User: The target is the TrfB transcriptional repressor protein domain-containing protein from Ideonella sakaiensis.

Target sequence: MTPEQFEALASLARLQATAESVRMVMVDGLSQVEAGERTGKSKQAVYRDVRKARQVLALARQACGLPPDSAA

Starting nanobody, numbered sequentially: QVQLVESGGGLVQPGGRLRLSCAASGFDFDGSELQWYRQSPGTERELVAAIDSGGDPLDYGDSVKGRFTISRDNAKTTVYLEMNSLKPEDTATYYCSADRGMYMYWGRGTQVTVSS

Computed backbone of the complex, before any changes:
């Protein structure tokens, strides 16, 4: 996703302290391992933080009349 | 184009076991995280298991910990779910998924029914 899209998502999801690791994955394309290494978190913790952000994105799509997940 | 195709579902007795497979194509499987989700009618989809690109589990649902094992074979571009000690509450449609940027890709699902 673009940095601008991520800023909106981070506001909606109130990511605050988790925003850095989630941005590394969703914007910069790093793995959960790489993001965890750079932020001092386990890859499992990064995965859970990213998954929370994706849940907010799905709800936002639903609120706008869009599908909550993409078709393949 | 991205494809995820689940197989291995069926009818099984309580205490039984099944192995689900998900054949993937159309994306960089080796660099992707894969998940299994499940959904029963009238409920939301719930995470069952997730695995990183290196084959290490990232998460399991609390109700399946110790009974289910996620694994992957990058040479075959396939992710697996080994389900042991199956219970009636495990009855659901099981979906394979992959996270790609802003999108999650989903398979069509395979039905698992646990009943005496």
């Amino acid at each position: 996703m673009t940095p601008e899209q991520f800023e909106a998502l981070a506001s909606l999801a109130r990511l605050q302290a988790t925003a850095e690791s989630v941005r590394m994955v969703m914007v910069d394309g790093l793995s959960q391992v790489e993001a965890g290494e750079r932020t001092g978190k386990s890859k499992q913790a990064v995965y859970r933080d990213v998954r929370k952000a994706r849940q907010v994105l799905a709800l936002a799509r639903q609120a706008c009349g869009l599908p909550p997940d993409s078709a393949a | 184009q991205v494809q995820l195709v689940e197989s291995g579902g069926g009818l099984v007795q309580p205490g039984g076991r099944l192995r689900l497979s998900c054949a993937a194509s159309g994306f960089d499987f080796d660099g992707s995280e894969l998940q299994w989700y499940r959904q029963s009618p009238g409920t939301e989809r719930e995470l069952v298991a997730a695995i990183d690109s290196g084959g290490d589990p990232l998460d399991y649902g609390d109700s399946v910990k110790g009974r289910f094992t996620i694994s992957r074979d990058n040479a075959k571009t396939t992710v697996y779910l080994e389900m042991n000690s199956l219970k009636p509450e495990d009855t659901a449609t099981y979906y394979c998924s992959a996270d790609r940027g802003m999108y999650m890709y989903w398979g069509r699902g395979t039905q698992v029914t646990v009943s005496s």

Reply: All structures and binding outcomes here are computed estimates, and none has been measured.

User: Does a variant with E to R at position 33, D to Q at 56, L to W at 58 and Y to S at 103 weaken or strengthen binding?

Reply: It is predicted to weaken it. Originally, binder E33 hydrogen-bonds to target Q32, D56 forms a salt bridge with target K43, L58 lies against target K43 and Y47, and Y103 touches target S70. The variant cannot be placed reliably, so no single substitution can be blamed. The start remains the running best.

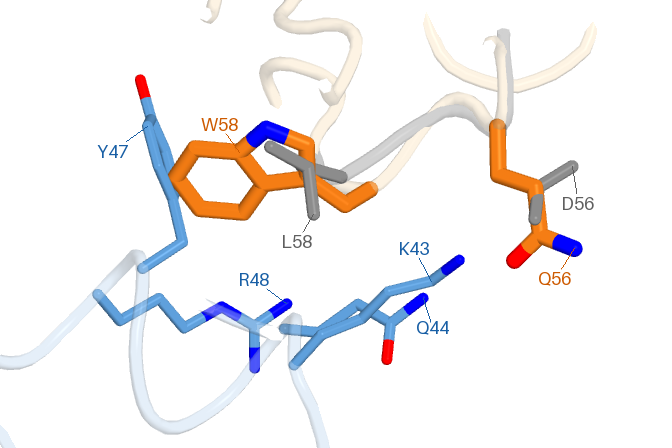
L to W at 58 and D to Q at 56, overlaid on the earlier pose, with old side chains gray, new ones orange, and target K43, Q44, Y47 and R48 blue. The close-ups each come from a single predicted structure, whose polar contacts are dashed; the text counts only contacts that most of the models share.

User: Would E to V at position 33, D to E at 99, M to A at 102 and M to S at 104 hurt the binder's grip?

Reply: No, predicted binding improves greatly, and all four are carried forward. Binder position 33 trades target Q32 for packing against Y47, which also gains a hydrogen bond from binder Q35. In CDR3, E99 keeps the salt bridge to target R54. A102 leaves target Q5 but bonds to R54 through its backbone, and S104 hydrogen-bonds to target D69, which methionine only grazed. Their contributions cannot be separated.

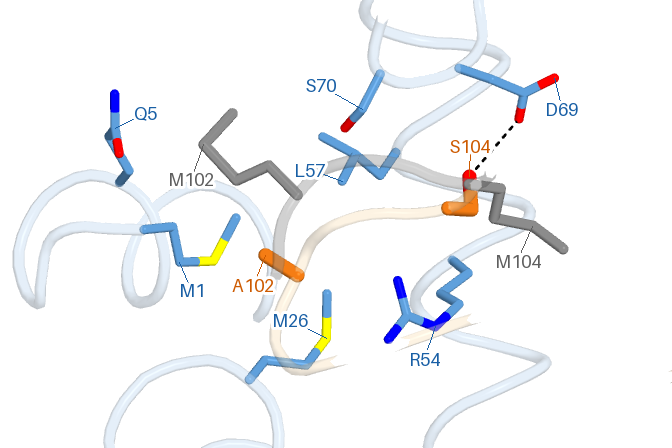
M to A at 102 and M to S at 104, with target M1, Q5, R54 and D69.

User: Should D to I at position 52 bind worse than the running best?

Reply: Yes, far worse in the prediction. Isoleucine touches target K43 but cannot replace this CDR2 aspartate's salt bridge, and binder Q35 and L47 lose contact with target Y47. The charge pair probably helps seat the surrounding interface, so D52 stays.

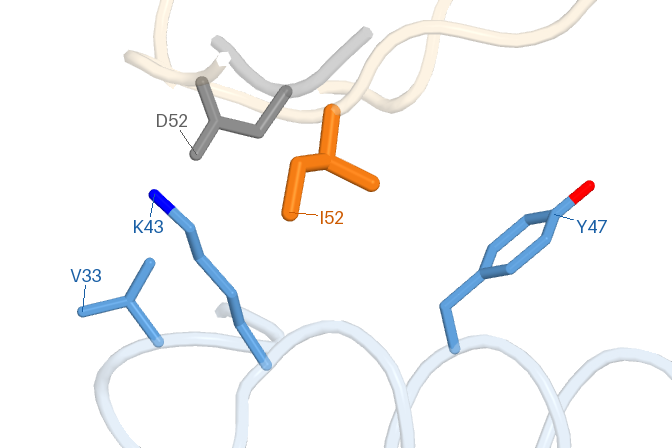
D to I at 52, with target V33, K43 and Y47.

User: After E to Q at position 99, does binding go down?

Reply: No, it is expected to stay level. Glutamine still rests against target R54, with a hydrogen bond replacing the salt bridge, while binder Y37 gains a bond to target R51. The charge seems dispensable here, though the running best keeps E99.

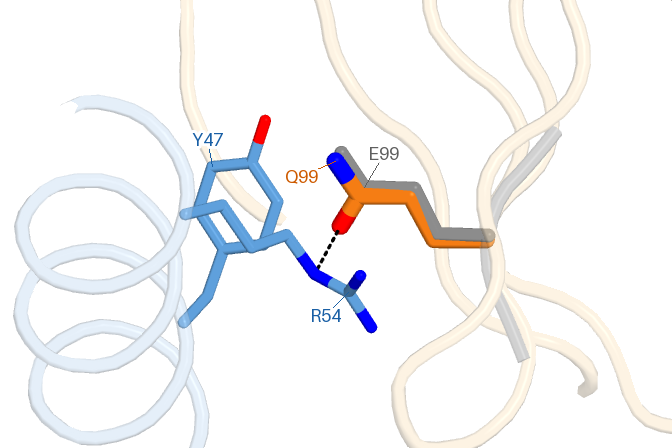
E to Q at 99, with target Y47 and R54.

User: Does D to I at position 59 leave binding unchanged?

Reply: Yes, predicted binding is about the same, and D59 stays. Both side chains lie against target Y47, suggesting that this contact needs no charge.

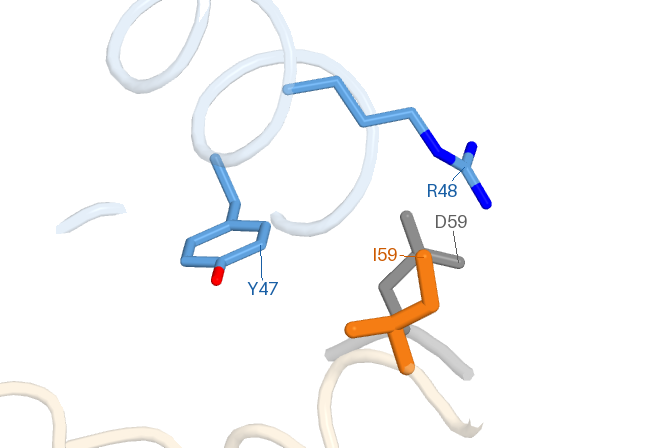
D to I at 59, with target Y47 and R48.

User: Is binding better or worse after D to N at position 52, D to Q at 56, L to I at 58 and Y to E at 103?

Reply: Much worse, by prediction, with no dependable pose. Binder L58 had packed against target K43 and Y47, while Y103 made only glancing contact. Neutralizing both aspartates that pair with target K43 is a plausible cause, though it is not isolated.

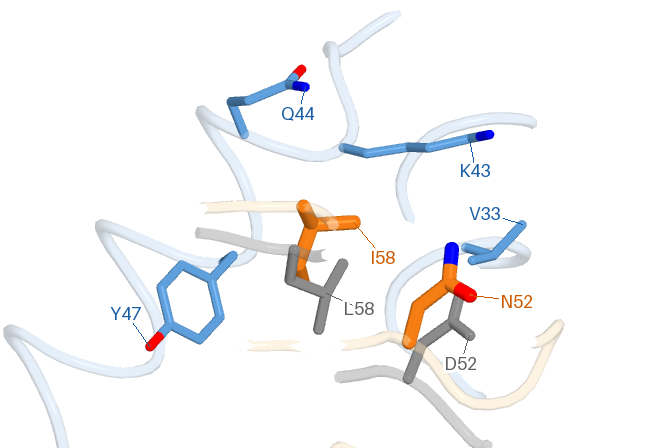
L to I at 58 and D to N at 52, with target K43, Q44 and Y47.

User: Does A to D at position 50 weaken or strengthen the association?

Reply: It sharply weakens the predicted association. The small CDR2 alanine sits against target Y47, and the variant has no trustworthy placement. Burying a charge beside that ring is probably costly.

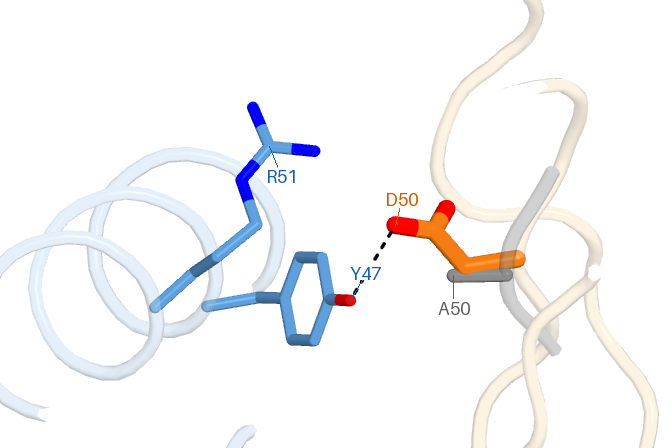
A to D at 50, with target Y47 and R51.

User: Would A to V at position 50, L to I at 58, D to W at 59 and E to Q at 99 hurt the grip?

Reply: Yes, modelled binding weakens. Binder V50 and I58 still meet target Y47, but W59 and framework L47 lose it. Q99 touches target R54 without a salt bridge. That substitution is neutral alone, so disturbed packing around target Y47 is the likelier explanation.

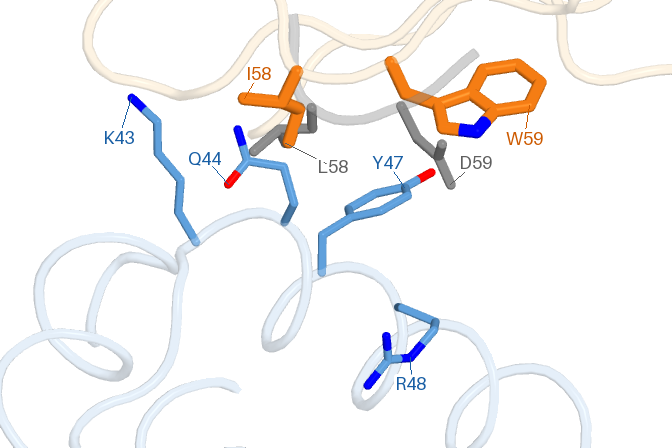
L to I at 58 and D to W at 59, with target K43, Q44 and Y47.

User: Should D to T at position 28, R to Y at 100, A to V at 102 and Y to D at 103 bind worse than the running best?

Reply: Yes, it is predicted to be far worse. Binder positions 28, 100 and 103 have little or no contact before or after. V102 shifts from target M1 to M26, keeping its backbone bond to R54. Binder D59 loses target Y47, and W106 loses target D69. These changes do not clearly explain so large a drop.

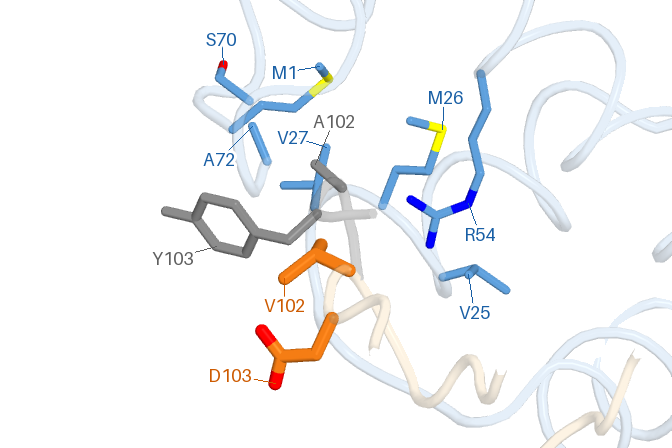
A to V at 102 and Y to D at 103, with target M1, M26, R54 and S70.

User: After Q to Y at position 35, does binding fall?

Reply: Yes, computed binding falls. Tyrosine touches target Y47 but lacks glutamine's hydrogen bond to it, and binder V33 and L47 lose that ring too. Despite new contacts elsewhere, the extra bulk appears to disrupt this cluster.

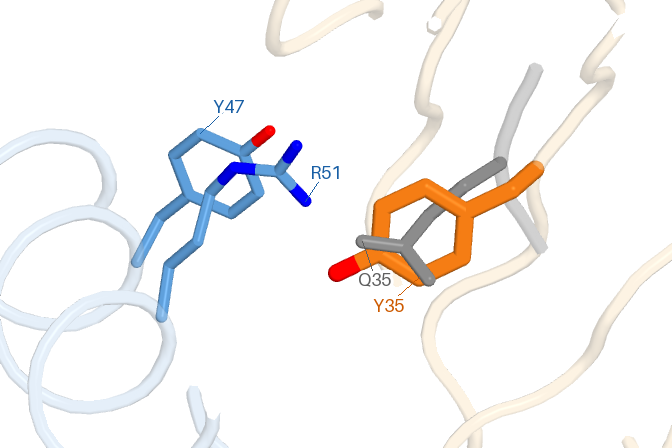
Q to Y at 35, with target Y47 and R51.

User: Is binding unchanged by A to S at position 50, L to S at 58, D to T at 59 and G to D at 101?

Reply: No, predicted binding drops steeply, leaving the pose uncertain. Binder A50, L58 and D59 had all touched target Y47, and the G101 backbone had bonded to target R54. Losing nonpolar surface around the ring may contribute.

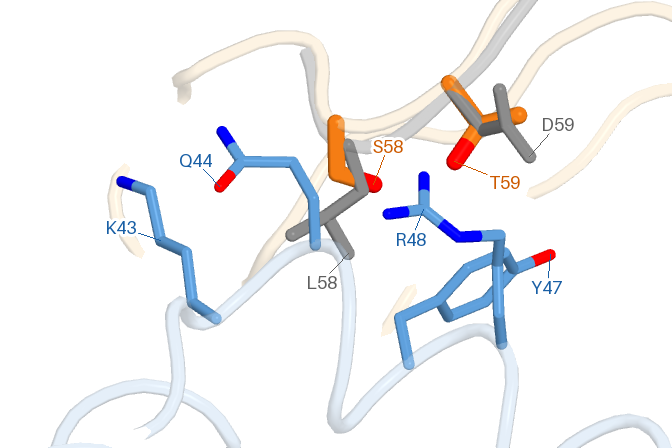
L to S at 58 and D to T at 59, overlaid on the earlier pose, with target K43, Y47 and R48.

User: Would the binder do better or worse after G to M at position 101?

Reply: Better, according to the prediction, and this becomes the running best. Methionine keeps the backbone bond to target R54 and adds packing against M26 and G29, probably covering surface that glycine cannot reach. Binder A102 switches its backbone bond from target R54 to M26, while binder R100 and Y37 gain hydrogen bonds to target G29 and R51, respectively.

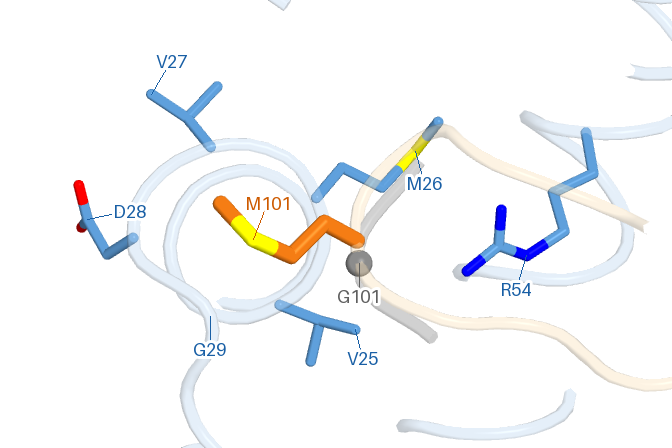
G to M at 101, with target M26, G29 and R54.

User: Does M to F at position 101 weaken or strengthen binding?

Reply: It is expected to do neither, so M101 stays. The ring keeps methionine's contacts and also reaches target V27 and D28, a reminder that touching more residues need not help.

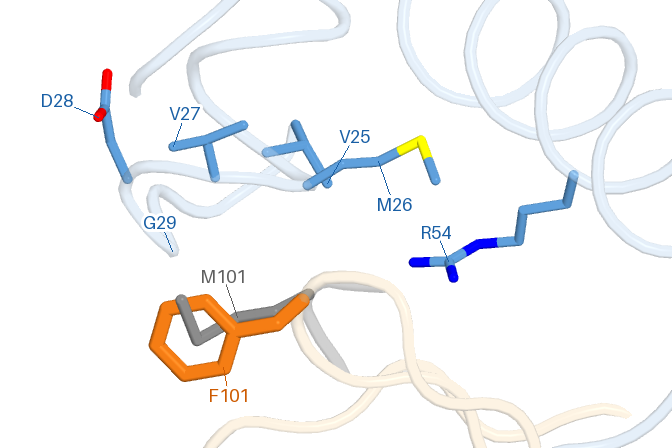
M to F at 101, with target M26, V27, D28 and G29.

User: Would R to D at position 100 hurt the grip?

Reply: Yes, predicted binding weakens. Arginine donates a hydrogen bond to the backbone of target G29, whereas aspartate only brushes target R54. The shorter acid presumably lacks both the reach and the donor groups for that bond.

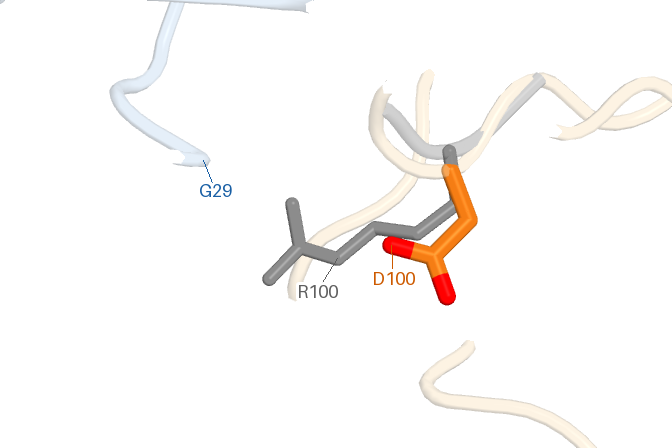
R to D at 100, with target G29.

User: Should L to V at position 58, R to N at 100, Y to N at 103 and S to Y at 104 bind worse than the running best?

Reply: Yes, much worse as modelled. Binder V58 retains leucine's partners, but N100 loses target G29, and positions 103 and 104 lose their backbone bonds to target R54 and S70. New packing of Y104 against target R54 and D69 apparently cannot compensate.

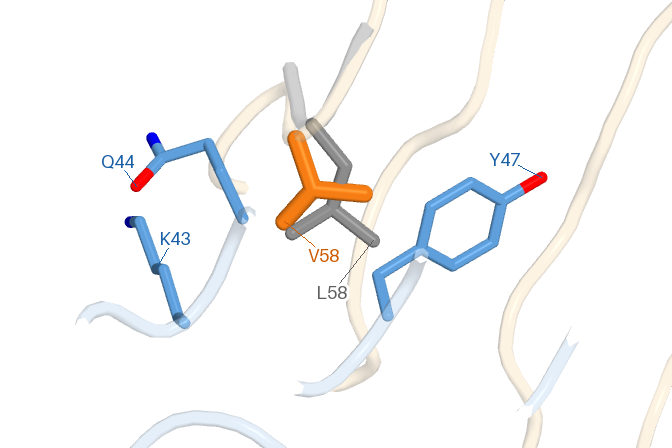
L to V at 58, with target K43, Q44 and Y47.

User: Do E to L at position 99, A to F at 102, Y to L at 103 and S to H at 104 leave binding unchanged?

Reply: No, predicted binding falls a long way. Binder L99 touches target R54 without the salt bridge, and F102 moves its backbone bond from target M26 to R54. L103 loses steady contact, and H104 gives up the bonds to target S70 to lie against R54. Together they probably unsettle CDR3's polar network.

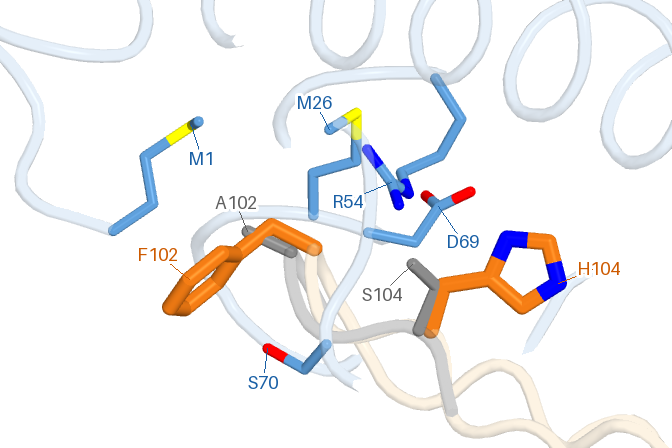
A to F at 102 and S to H at 104, with target M1, M26, R54 and S70.

User: Which design is best overall, and what does this target want?

Reply: The best carries E to V at position 33, D to E at 99, G to M at 101, M to A at 102 and M to S at 104. It is predicted to bind far better than the start, with a confidently modelled interface.

Final sequence: QVQLVESGGGLVQPGGRLRLSCAASGFDFDGSVLQWYRQSPGTERELVAAIDSGGDPLDYGDSVKGRFTISRDNAKTTVYLEMNSLKPEDTATYYCSAERMAYSYWGRGTQVTVSS

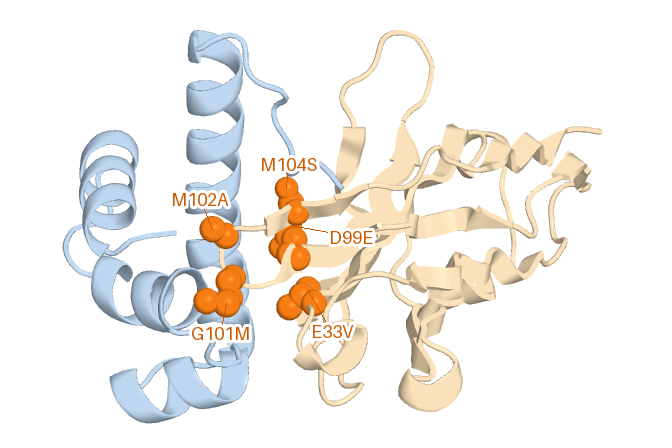
The final complex, with the target pale blue, the binder pale orange and substituted side chains as orange spheres.

The predictions favor acidic binder residues at 52 and 56 facing target K43, with the clearest evidence for D52. Around target Y47, they favor nonpolar binder V33, L47, A50 and L58, plus a hydrogen bond from Q35. Position 59 accepts aspartate or isoleucine.

In CDR3, they favor glutamate or glutamine at 99 beside target R54, arginine at 100 reaching target G29, and methionine or phenylalanine at 101 against target M26. Small residues at 102 and 104 flanking Y103 also appear favorable, though only combined substitutions support this.

The predictions argue against removing the charge at 52, placing an acid at 50 or 100, putting tyrosine at 35, or combining substitutions that disturb CDR3's backbone hydrogen bonds.